# Fitting an antibody to a nuclear transport factor 2 family protein

A histidine, whose ring can both pack against neighbours and share hydrogen bonds, sits in a loop of our target, a nuclear transport factor 2 family protein from Phenylobacterium sp. That loop and nearby helices form the site for an antibody Fv. All structures and outcomes here come from computation, and none has been measured.

Target sequence: MGIQENKALVERFCSFYGTSDFAAFRDMLADDLTWWINGKPHLFAGAGTMTKAQYIDMLRTNGGALEGGMTMTVVGMVAEGDRVAAELKSHAVTKAGKVYSNDYHILFELRDGKIVKVREYLDPMHGLEVFFG

Starting heavy and light chains: VH: EVQLVESGAEVKKPGSSVKVSCKASGGLSINDLFSWVRQAPGQGLEWMGGIGVLKGYTNYAQKFQGRVTITADRSTSTVYMELSGLRSEDTAVYYCARQAFLGGVIVLDLWGRGTLVTVSS VL: QSVLTQPPSASGTPGQRVTISCSGSSSKLARSNMYWYQQLPGTAPKLLIYRNDERPSGVPDRFSGSKSGTSASLAISGLRSEDEADYYCATLDYDTGPEVFGGGTKLTVL

In silico complex, binder last:
Amino acid sequence: MGIQENKALVERFCSFYGTSDFAAFRDMLADDLTWWINGKPHLFAGAGTMTKAQYIDMLRTNGGALEGGMTMTVVGMVAEGDRVAAELKSHAVTKAGKVYSNDYHILFELRDGKIVKVREYLDPMHGLEVFFG
Amino acid sequence: EVQLVESGAEVKKPGSSVKVSCKASGGLSINDLFSWVRQAPGQGLEWMGGIGVLKGYTNYAQKFQGRVTITADRSTSTVYMELSGLRSEDTAVYYCARQAFLGGVIVLDLWGRGTLVTVSS
Amino acid sequence: QSVLTQPPSASGTPGQRVTISCSGSSSKLARSNMYWYQQLPGTAPKLLIYRNDERPSGVPDRFSGSKSGTSASLAISGLRSEDEADYYCATLDYDTGPEVFGGGTKLTVL
Repeated sequence: MGIQENKALVERFCSFYGTSDFAAFRDMLADDLTWWINGKPHLFAGAGTMTKAQYIDMLRTNGGALEGGMTMTVVGMVAEGDRVAAELKSHAVTKAGKVYSNDYHILFELRDGKIVKVREYLDPMHGLEVFFG
Repeated sequence: EVQLVESGAEVKKPGSSVKVSCKASGGLSINDLFSWVRQAPGQGLEWMGGIGVLKGYTNYAQKFQGRVTITADRSTSTVYMELSGLRSEDTAVYYCARQAFLGGVIVLDLWGRGTLVTVSS
Repeated sequence: QSVLTQPPSASGTPGQRVTISCSGSSSKLARSNMYWYQQLPGTAPKLLIYRNDERPSGVPDRFSGSKSGTSASLAISGLRSEDEADYYCATLDYDTGPEVFGGGTKLTVL
């Protein structure tokens, strides 16, 4: 796929975060997905590499703690070849009333119209404060 | 209120294995991180290892590497510690503890009551 | 194998102030947070101090912590008989992951 199609795919993927449509996430992710999140796994359970099933489980669990879902706003994207780097911001409110507002830099690698490899950079300390604190 | 309920005391022979359980009364989240800490009679606390529930990531103290296995079972909300090749020096109270994030740092603030394992011939 | 050294015992009388020291041999500890745990007889450890000098909710302010370089101190003012316990300093190595406990200090209230 071309660069513009790859950007559009990533933008569409990000729009599903505001929904509970986990089937849509599964349809866009390759079965051999690796999703890496920055941090230390002994301090932050989400840090390190996850399989597709593990990533979906994390989304479902954390999404279940939210009031009304999460908005994921695309600030900008650059693309080269089969890779898209996206700058993103999230906003959500937990059922306990805490605000989750993280900043992201995420590198997506695409294959045959699906996301196959992801390196996600965010603030793990904010995630810990909201979902673990 | 979440509580960590550990299995009952055990008496084991040298060379055998023990598997201690730790049930989280409020359930296990995939975001949870657990540690196992032991205390021999009249001795201090000794960290053995930990587990992240999401991926089953484990980290073991070098002293126990190769003898300890920590696992988690989300369906039963239970974390396990298995110690093999038991010796008399392994006689101790075995605690499970859940990590929490407090004031910008990771702490162990939720502890089980401990499981006494006695190794005797 | 413990990186943290504590005196094995300490004592005081009710109403006094007692301090328990904790020192490390690694220069990494100068940049690490210190924790203190209280263990009453026959019970699991309880978090007493985190991040060198902070108290969790429910810990009275007569318990205080401090840290300078690789050395830390727990102070108990207005000593009470229920403070008779074992006290452990601890630290977490963020790079390698193992939690390290001091050898513990048995506090006797005379």

Numbering runs sequentially along each chain, without an antibody numbering scheme. Antibody residues are marked heavy or light, and the histidine is target His42. Each trial is compared with the parent sequence, meaning the best design so far.

## Trial 1

Q: What does heavy L33I, in CDR-H1, do?

A: It ranks better and becomes the parent sequence. Heavy Ile33 keeps leucine's packing on target Leu43, Phe44 and Ala45 but leaves His42. Light Tyr94 gains contact with target Lys40, while heavy Gln99 loses its hydrogen bond to the target His42 backbone. Isoleucine branches closer to the main chain, which may fit this loop better.

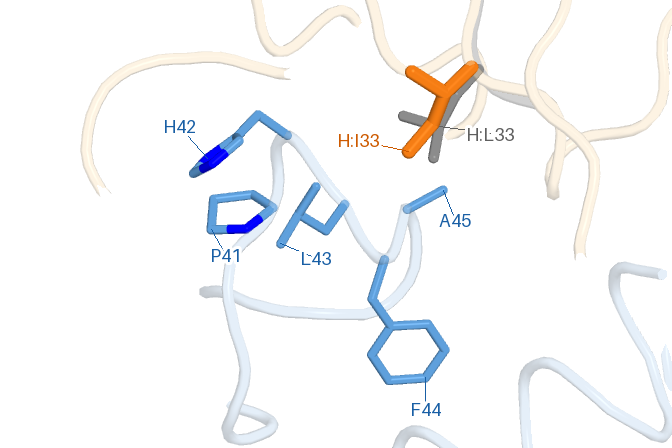
Heavy L33I beside target Pro41 through Ala45, with the old side chain gray, the new one orange and target residues blue. The close-ups each come from a single predicted structure, whose polar contacts are dashed; a bond that most other predictions lack is treated as absent in the text.

## Trial 2

Q: How does heavy Q99R + F101Y fare in CDR-H3?

A: It ranks about level, so the parent sequence stays. Heavy Arg99 hydrogen-bonds to the target His42 backbone, which glutamine only grazes. Heavy Tyr101 holds target Leu128 and Glu129 but loses Met125. Heavy Asn31 gains a bond to target Asn62 and the light Gly97 backbone one to target His42, while light Tyr94 leaves target Lys40. Gains and losses may cancel.

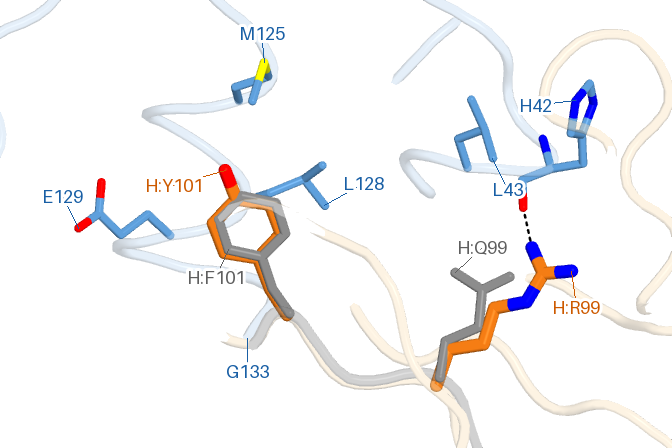
Heavy Q99R + F101Y with target His42, Leu43, Met125, Leu128 and Glu129.

## Trial 3

Q: What comes of heavy I33L + Y57H + Q99P + V105T, across all three heavy loops?

A: The combination underperforms in silico and is dropped. Heavy Leu33 trades target Phe44 for His42 and Phe132, while heavy His57 keeps target Pro41 but loses tyrosine's contact with His42. Heavy Pro99 only brushes target Phe132, and heavy 105 stays clear of the target. Undoing the first trial may contribute, but no single mutation can be blamed.

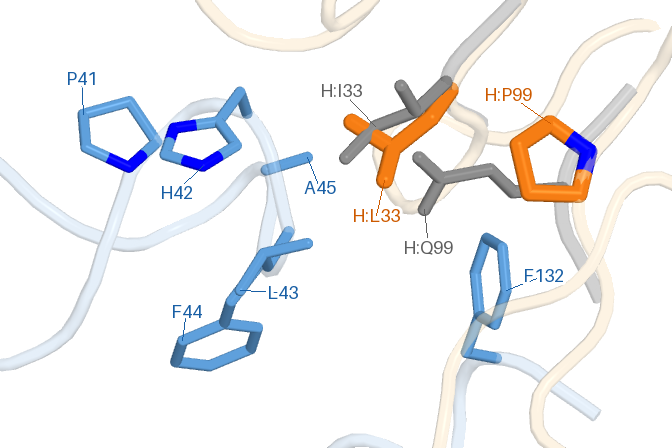
Heavy I33L + Q99P with target Pro41 through Ala45 and Phe132.

## Trial 4

Q: What happens with heavy Y57W, in CDR-H2?

A: Predicted binding is far weaker, and we keep tyrosine. Heavy Tyr57 rests on target Pro41 and His42, whereas the tryptophan variant yields no reliable model of the complex. The larger ring system may not fit there.

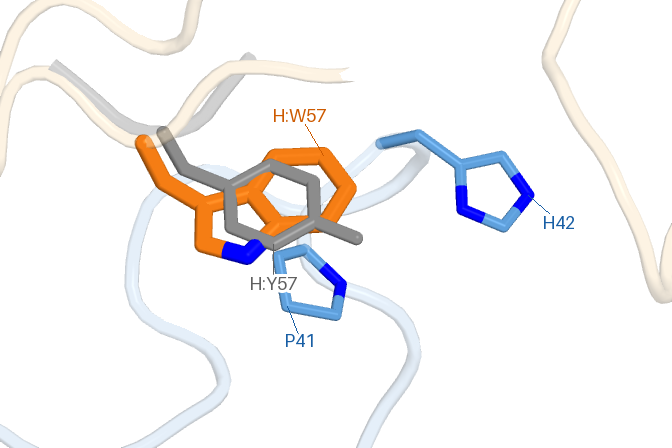
Heavy Y57W with target Pro41 and His42.

## Trial 5

Q: And heavy N31V, in CDR-H1?

A: It scores far below the parent sequence and is discarded. Heavy Asn31 hydrogen-bonds to the target Phe131 backbone and packs on Phe132. With valine, the antibody cannot be placed with confidence. Valine's side chain cannot form hydrogen bonds, a plausible cause.

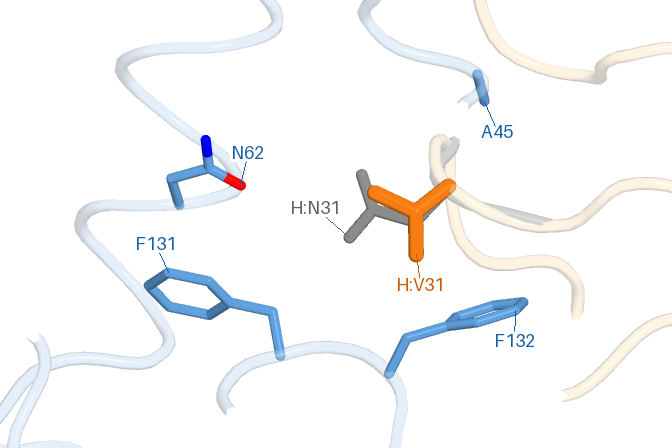
Heavy N31V with target Ala45, Asn62, Phe131 and Phe132.

## Trial 6

Q: How does heavy I30Y, one position earlier, compare?

A: It ranks far worse, so isoleucine stays. Heavy Tyr30 still packs on target Met58 and Thr61 and adds a hydrogen bond to Asn62, but heavy Asn31 loses its bond to the target Phe131 backbone. The bulky ring may displace its neighbour, at a cost the new bond cannot repay.

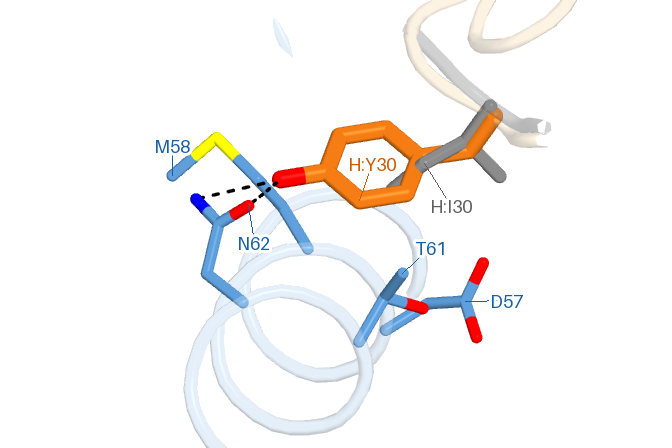
Heavy I30Y with target Asp57, Met58, Thr61 and Asn62.

## Trial 7

Q: What follows from heavy S29F + D32Y + A100S + light E54K, in CDR-H1, CDR-H3 and CDR-L2?

A: The set outperforms the parent sequence in silico and replaces it. Heavy Asp32 only skims target Ala45, whereas heavy Tyr32 packs on target Phe132 and Gly133. Heavy Ser100 brushes that glycine, and heavy 29 and light 54 make no lasting contact. Heavy Asn31 gains a bond to target Asn62, heavy Phe101 reaches target Gly133, and heavy Ile30 leaves target Met58. The new aromatic packing looks helpful, but this trial cannot isolate it.

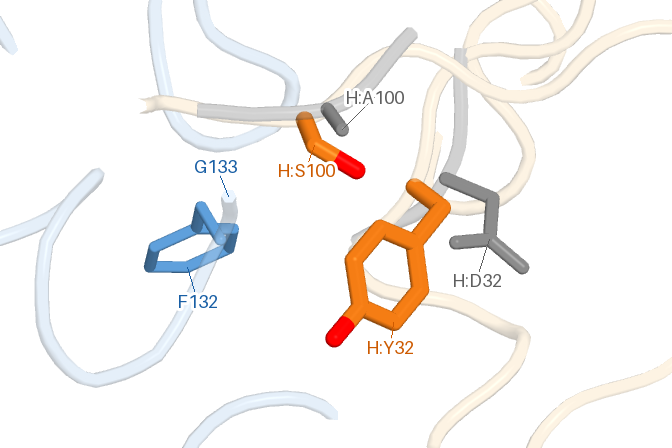
Heavy D32Y + A100S with target Phe132 and Gly133.

## Trial 8

Q: What is the effect of light A30E, in CDR-L1?

A: Predicted binding is stronger, and the mutation is carried forward. Neither alanine nor glutamate touches the target steadily, so contacts do not explain the gain.

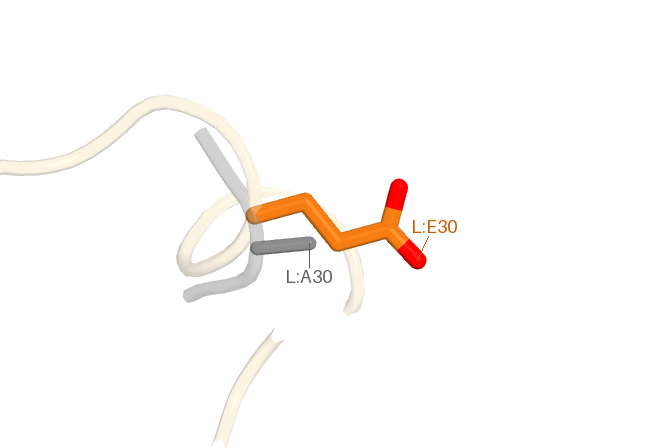
Light A30E, with no target residue close enough to be drawn.

## Trial 9

Q: What if heavy Y32D restores the starting residue in CDR-H1?

A: The reversion ranks worse, and tyrosine remains. Heavy Asp32 gives up target Phe132 and merely grazes Ala45, while heavy Phe101 loses target Gly133. This isolates one mutation from trial 7: a ring probably suits the nonpolar phenylalanine better than a short, charged side chain does.

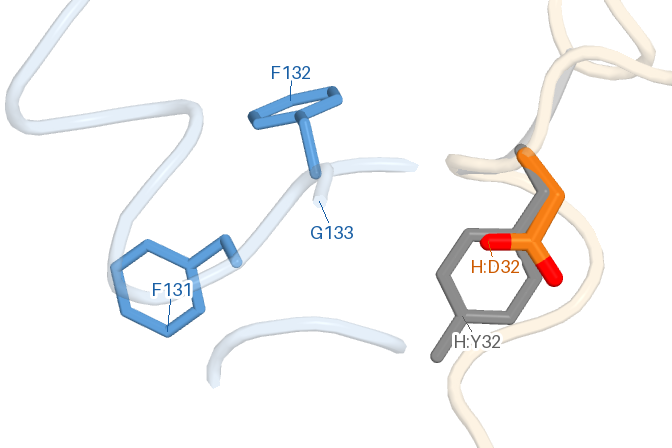
Heavy Y32D with target Phe131, Phe132 and Gly133.

## Trial 10

Q: Where does heavy L54Q + Y57I, in CDR-H2, lead?

A: The pair scores far below the parent sequence and is set aside. Heavy Gln54 hydrogen-bonds to the target Gln54 backbone and keeps Met58, but loses leucine's packing on Met50. Heavy Ile57 holds target Pro41 without His42. Heavy Lys55 and Gln99 gain bonds to the target loop's backbone, yet heavy Ile30, Asn31 and Tyr32 each lose packing. The new polar contacts seem a poor exchange, though neither mutation is tested alone.

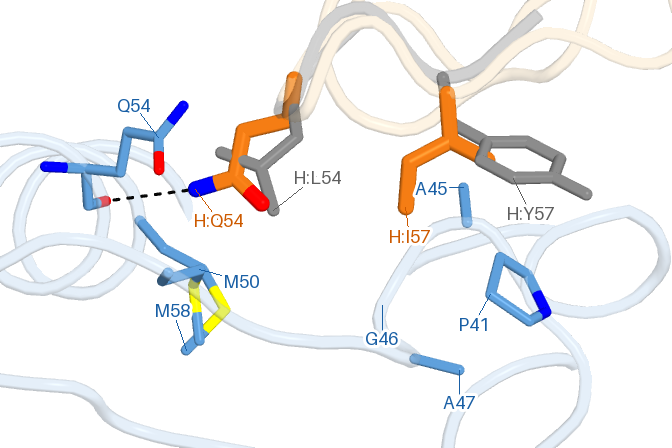
Heavy L54Q + Y57I with target Pro41, Ala45, Met50, Gln54 and Met58.

## Trial 11

Q: What does heavy I106Y do in CDR-H3?

A: It ranks far worse and is not kept. Heavy Ile106 packs on target Leu43 and Leu128, and tyrosine leaves the binding arrangement uncertain. The space by these leucines probably suits a compact, nonpolar side chain.

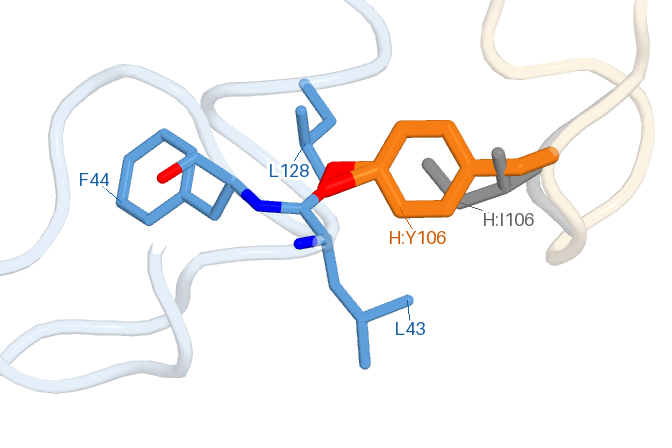
Heavy I106Y with target Leu43, Phe44 and Leu128.

## Trial 12

Q: How about heavy N31F + I33L + F101V + light Y94Q, in CDR-H1, CDR-H3 and CDR-L3?

A: Predicted binding is much weaker, leaving the parent sequence in place. No trustworthy complex emerges, so we know only what is replaced. Heavy Asn31 bonds to target Asn62 and the Phe131 backbone, heavy Ile33 and light Tyr94 pack on the target's His42 loop, and heavy Phe101 covers the helix around target Leu128. Losing the amide and both rings could each hurt.

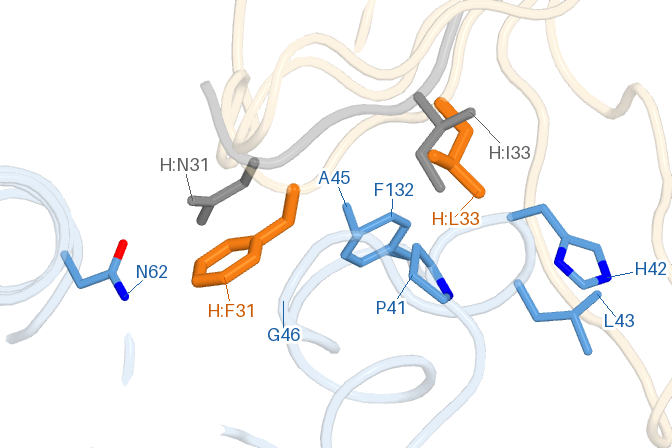
Heavy N31F + I33L with target His42, Leu43, Ala45, Asn62 and Phe132.

## Trial 13

Q: What does heavy N31Y bring to CDR-H1?

A: It underperforms in silico by a wide margin, and asparagine stays. Heavy Tyr31 still bonds to target Asn62 and packs on Phe131 and Phe132, but lacks the bond to the Phe131 backbone. Heavy Ile30 and Arg74 lose packing on target Asp57, and heavy Phe101 leaves target Gly133. Taken with valine and phenylalanine, this suggests that both asparagine's small size and its amide matter.

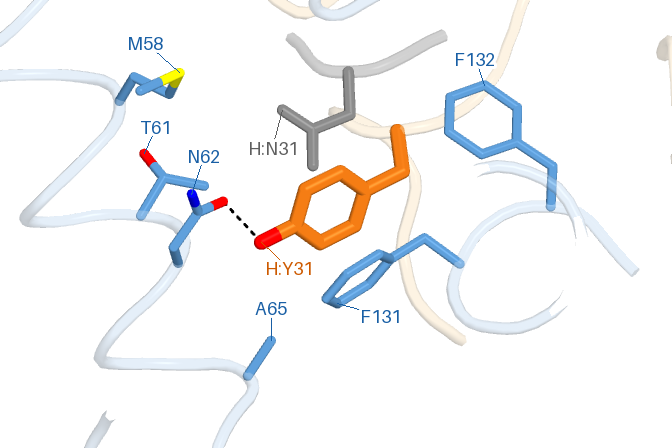
Heavy N31Y with target Met58, Thr61, Asn62, Ala65, Phe131 and Phe132.

## Trial 14

Q: How does heavy Q99R + F101Y, the CDR-H3 pair from trial 2, fare in the current parent sequence?

A: This time it ranks better and is adopted. Heavy Arg99 again bonds to the target His42 backbone, and heavy Tyr101 now keeps all of phenylalanine's contacts: target Met125, Leu128, Glu129 and Gly133. Light Asp95 gains a salt bridge to target Lys40 and a bond from its own backbone to target His42. The mutations adopted in between may let the pair add polar contacts without sacrificing packing.

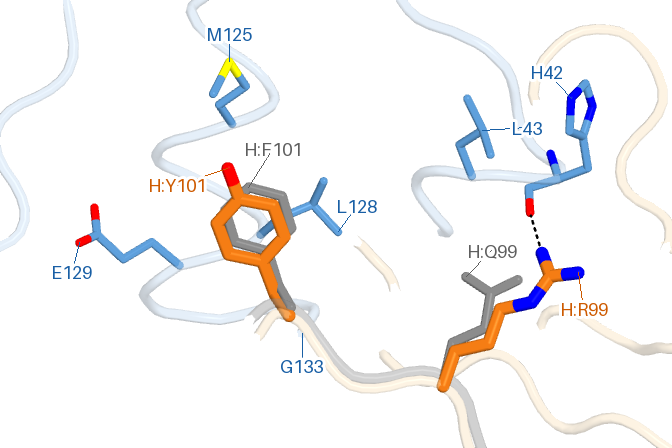
Heavy Q99R + F101Y with target His42, Leu43, Met125, Leu128, Glu129 and Gly133.

## Trial 15

Q: What results from heavy Y57H + G103E, in CDR-H2 and CDR-H3?

A: It scores below the parent sequence and is dropped. As in trial 3, heavy His57 touches target Pro41 but not His42, while heavy 103 makes no stable contact with either residue in place. The smaller ring may fall short, although an indirect effect of glutamate remains possible.

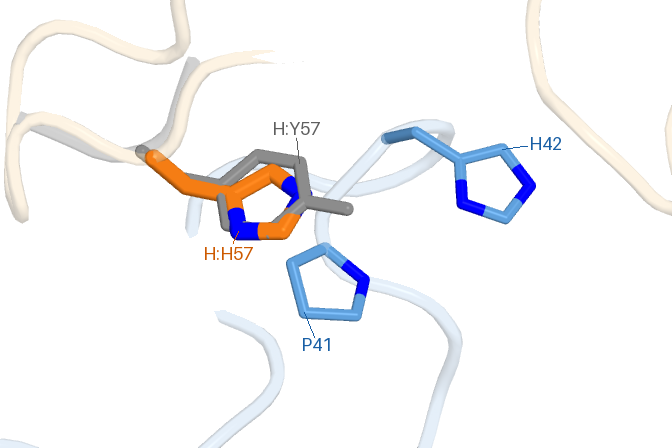
Heavy Y57H with target Pro41 and His42.

## Trial 16

Q: What do we get from heavy S100L + light Y94R, in CDR-H3 and CDR-L3?

A: Predicted binding is weaker, so neither mutation is kept. Light Arg94 preserves tyrosine's packing on target Leu43 and its main-chain bond to target His42. Heavy Leu100 packs on target Gly133, which serine only brushes, and heavy Tyr101 gains a backbone bond there. However, heavy Ile33 leaves target Phe44, and light Asp95 loses its bond to target His42. The looser hold on that loop may outweigh the gains.

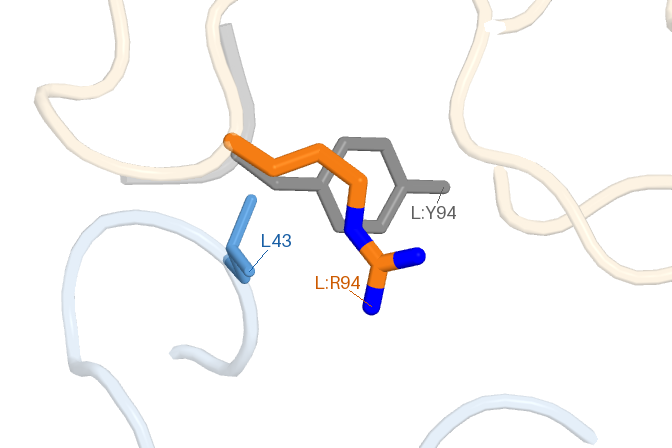
Light Y94R with target Leu43.

## What this target wants

The best design comes from trial 14 and carries heavy S29F + D32Y + L33I + Q99R + A100S + F101Y + light A30E + E54K. It ranks far better than the start, with a confidently predicted interface.

Final heavy and light chains: VH: EVQLVESGAEVKKPGSSVKVSCKASGGLFINYIFSWVRQAPGQGLEWMGGIGVLKGYTNYAQKFQGRVTITADRSTSTVYMELSGLRSEDTAVYYCARRSYLGGVIVLDLWGRGTLVTVSS VL: QSVLTQPPSASGTPGQRVTISCSGSSSKLERSNMYWYQQLPGTAPKLLIYRNDKRPSGVPDRFSGSKSGTSASLAISGLRSEDEADYYCATLDYDTGPEVFGGGTKLTVL

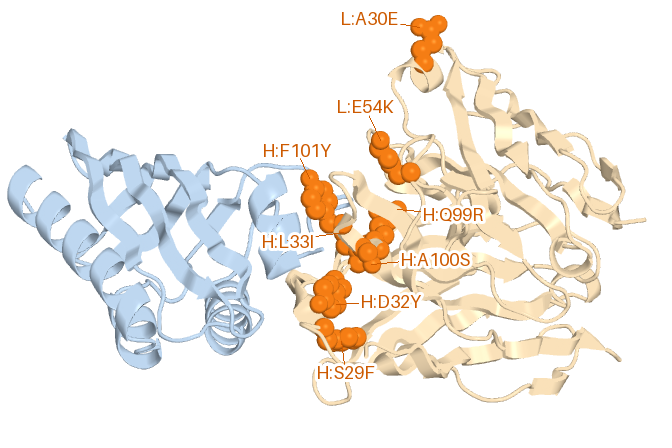
The whole final complex, with the target pale blue, the antibody pale orange and side chains that differ from the start as orange spheres.

Around target His42, the predictions favor packing from heavy Ile33, Tyr57 and Ile106 and light Tyr94, with polar contacts from heavy Arg99 and light Asp95. At the target's C-terminal end, they favor a small amide at heavy 31, bonded to target Asn62 and the Phe131 backbone, and aromatic rings at heavy 32 and 101. The advantage of heavy Arg99 and Tyr101 is seen only as a pair and depends on the surrounding sequence.

Nonpolar heavy Leu28, Ile30 and Leu54 cover the region from target Met50 to Ala65. Heavy Lys55 bonds to the target loop's backbone, and framework heavy Arg74 forms a salt bridge with target Asp57, though neither is tested by mutation.

The predictions disfavor tyrosine at heavy 30 or 106, tryptophan at heavy 57, aspartate at heavy 32, and every replacement tried for heavy Asn31. They also caution against adding a hydrogen bond at the expense of neighbouring contacts.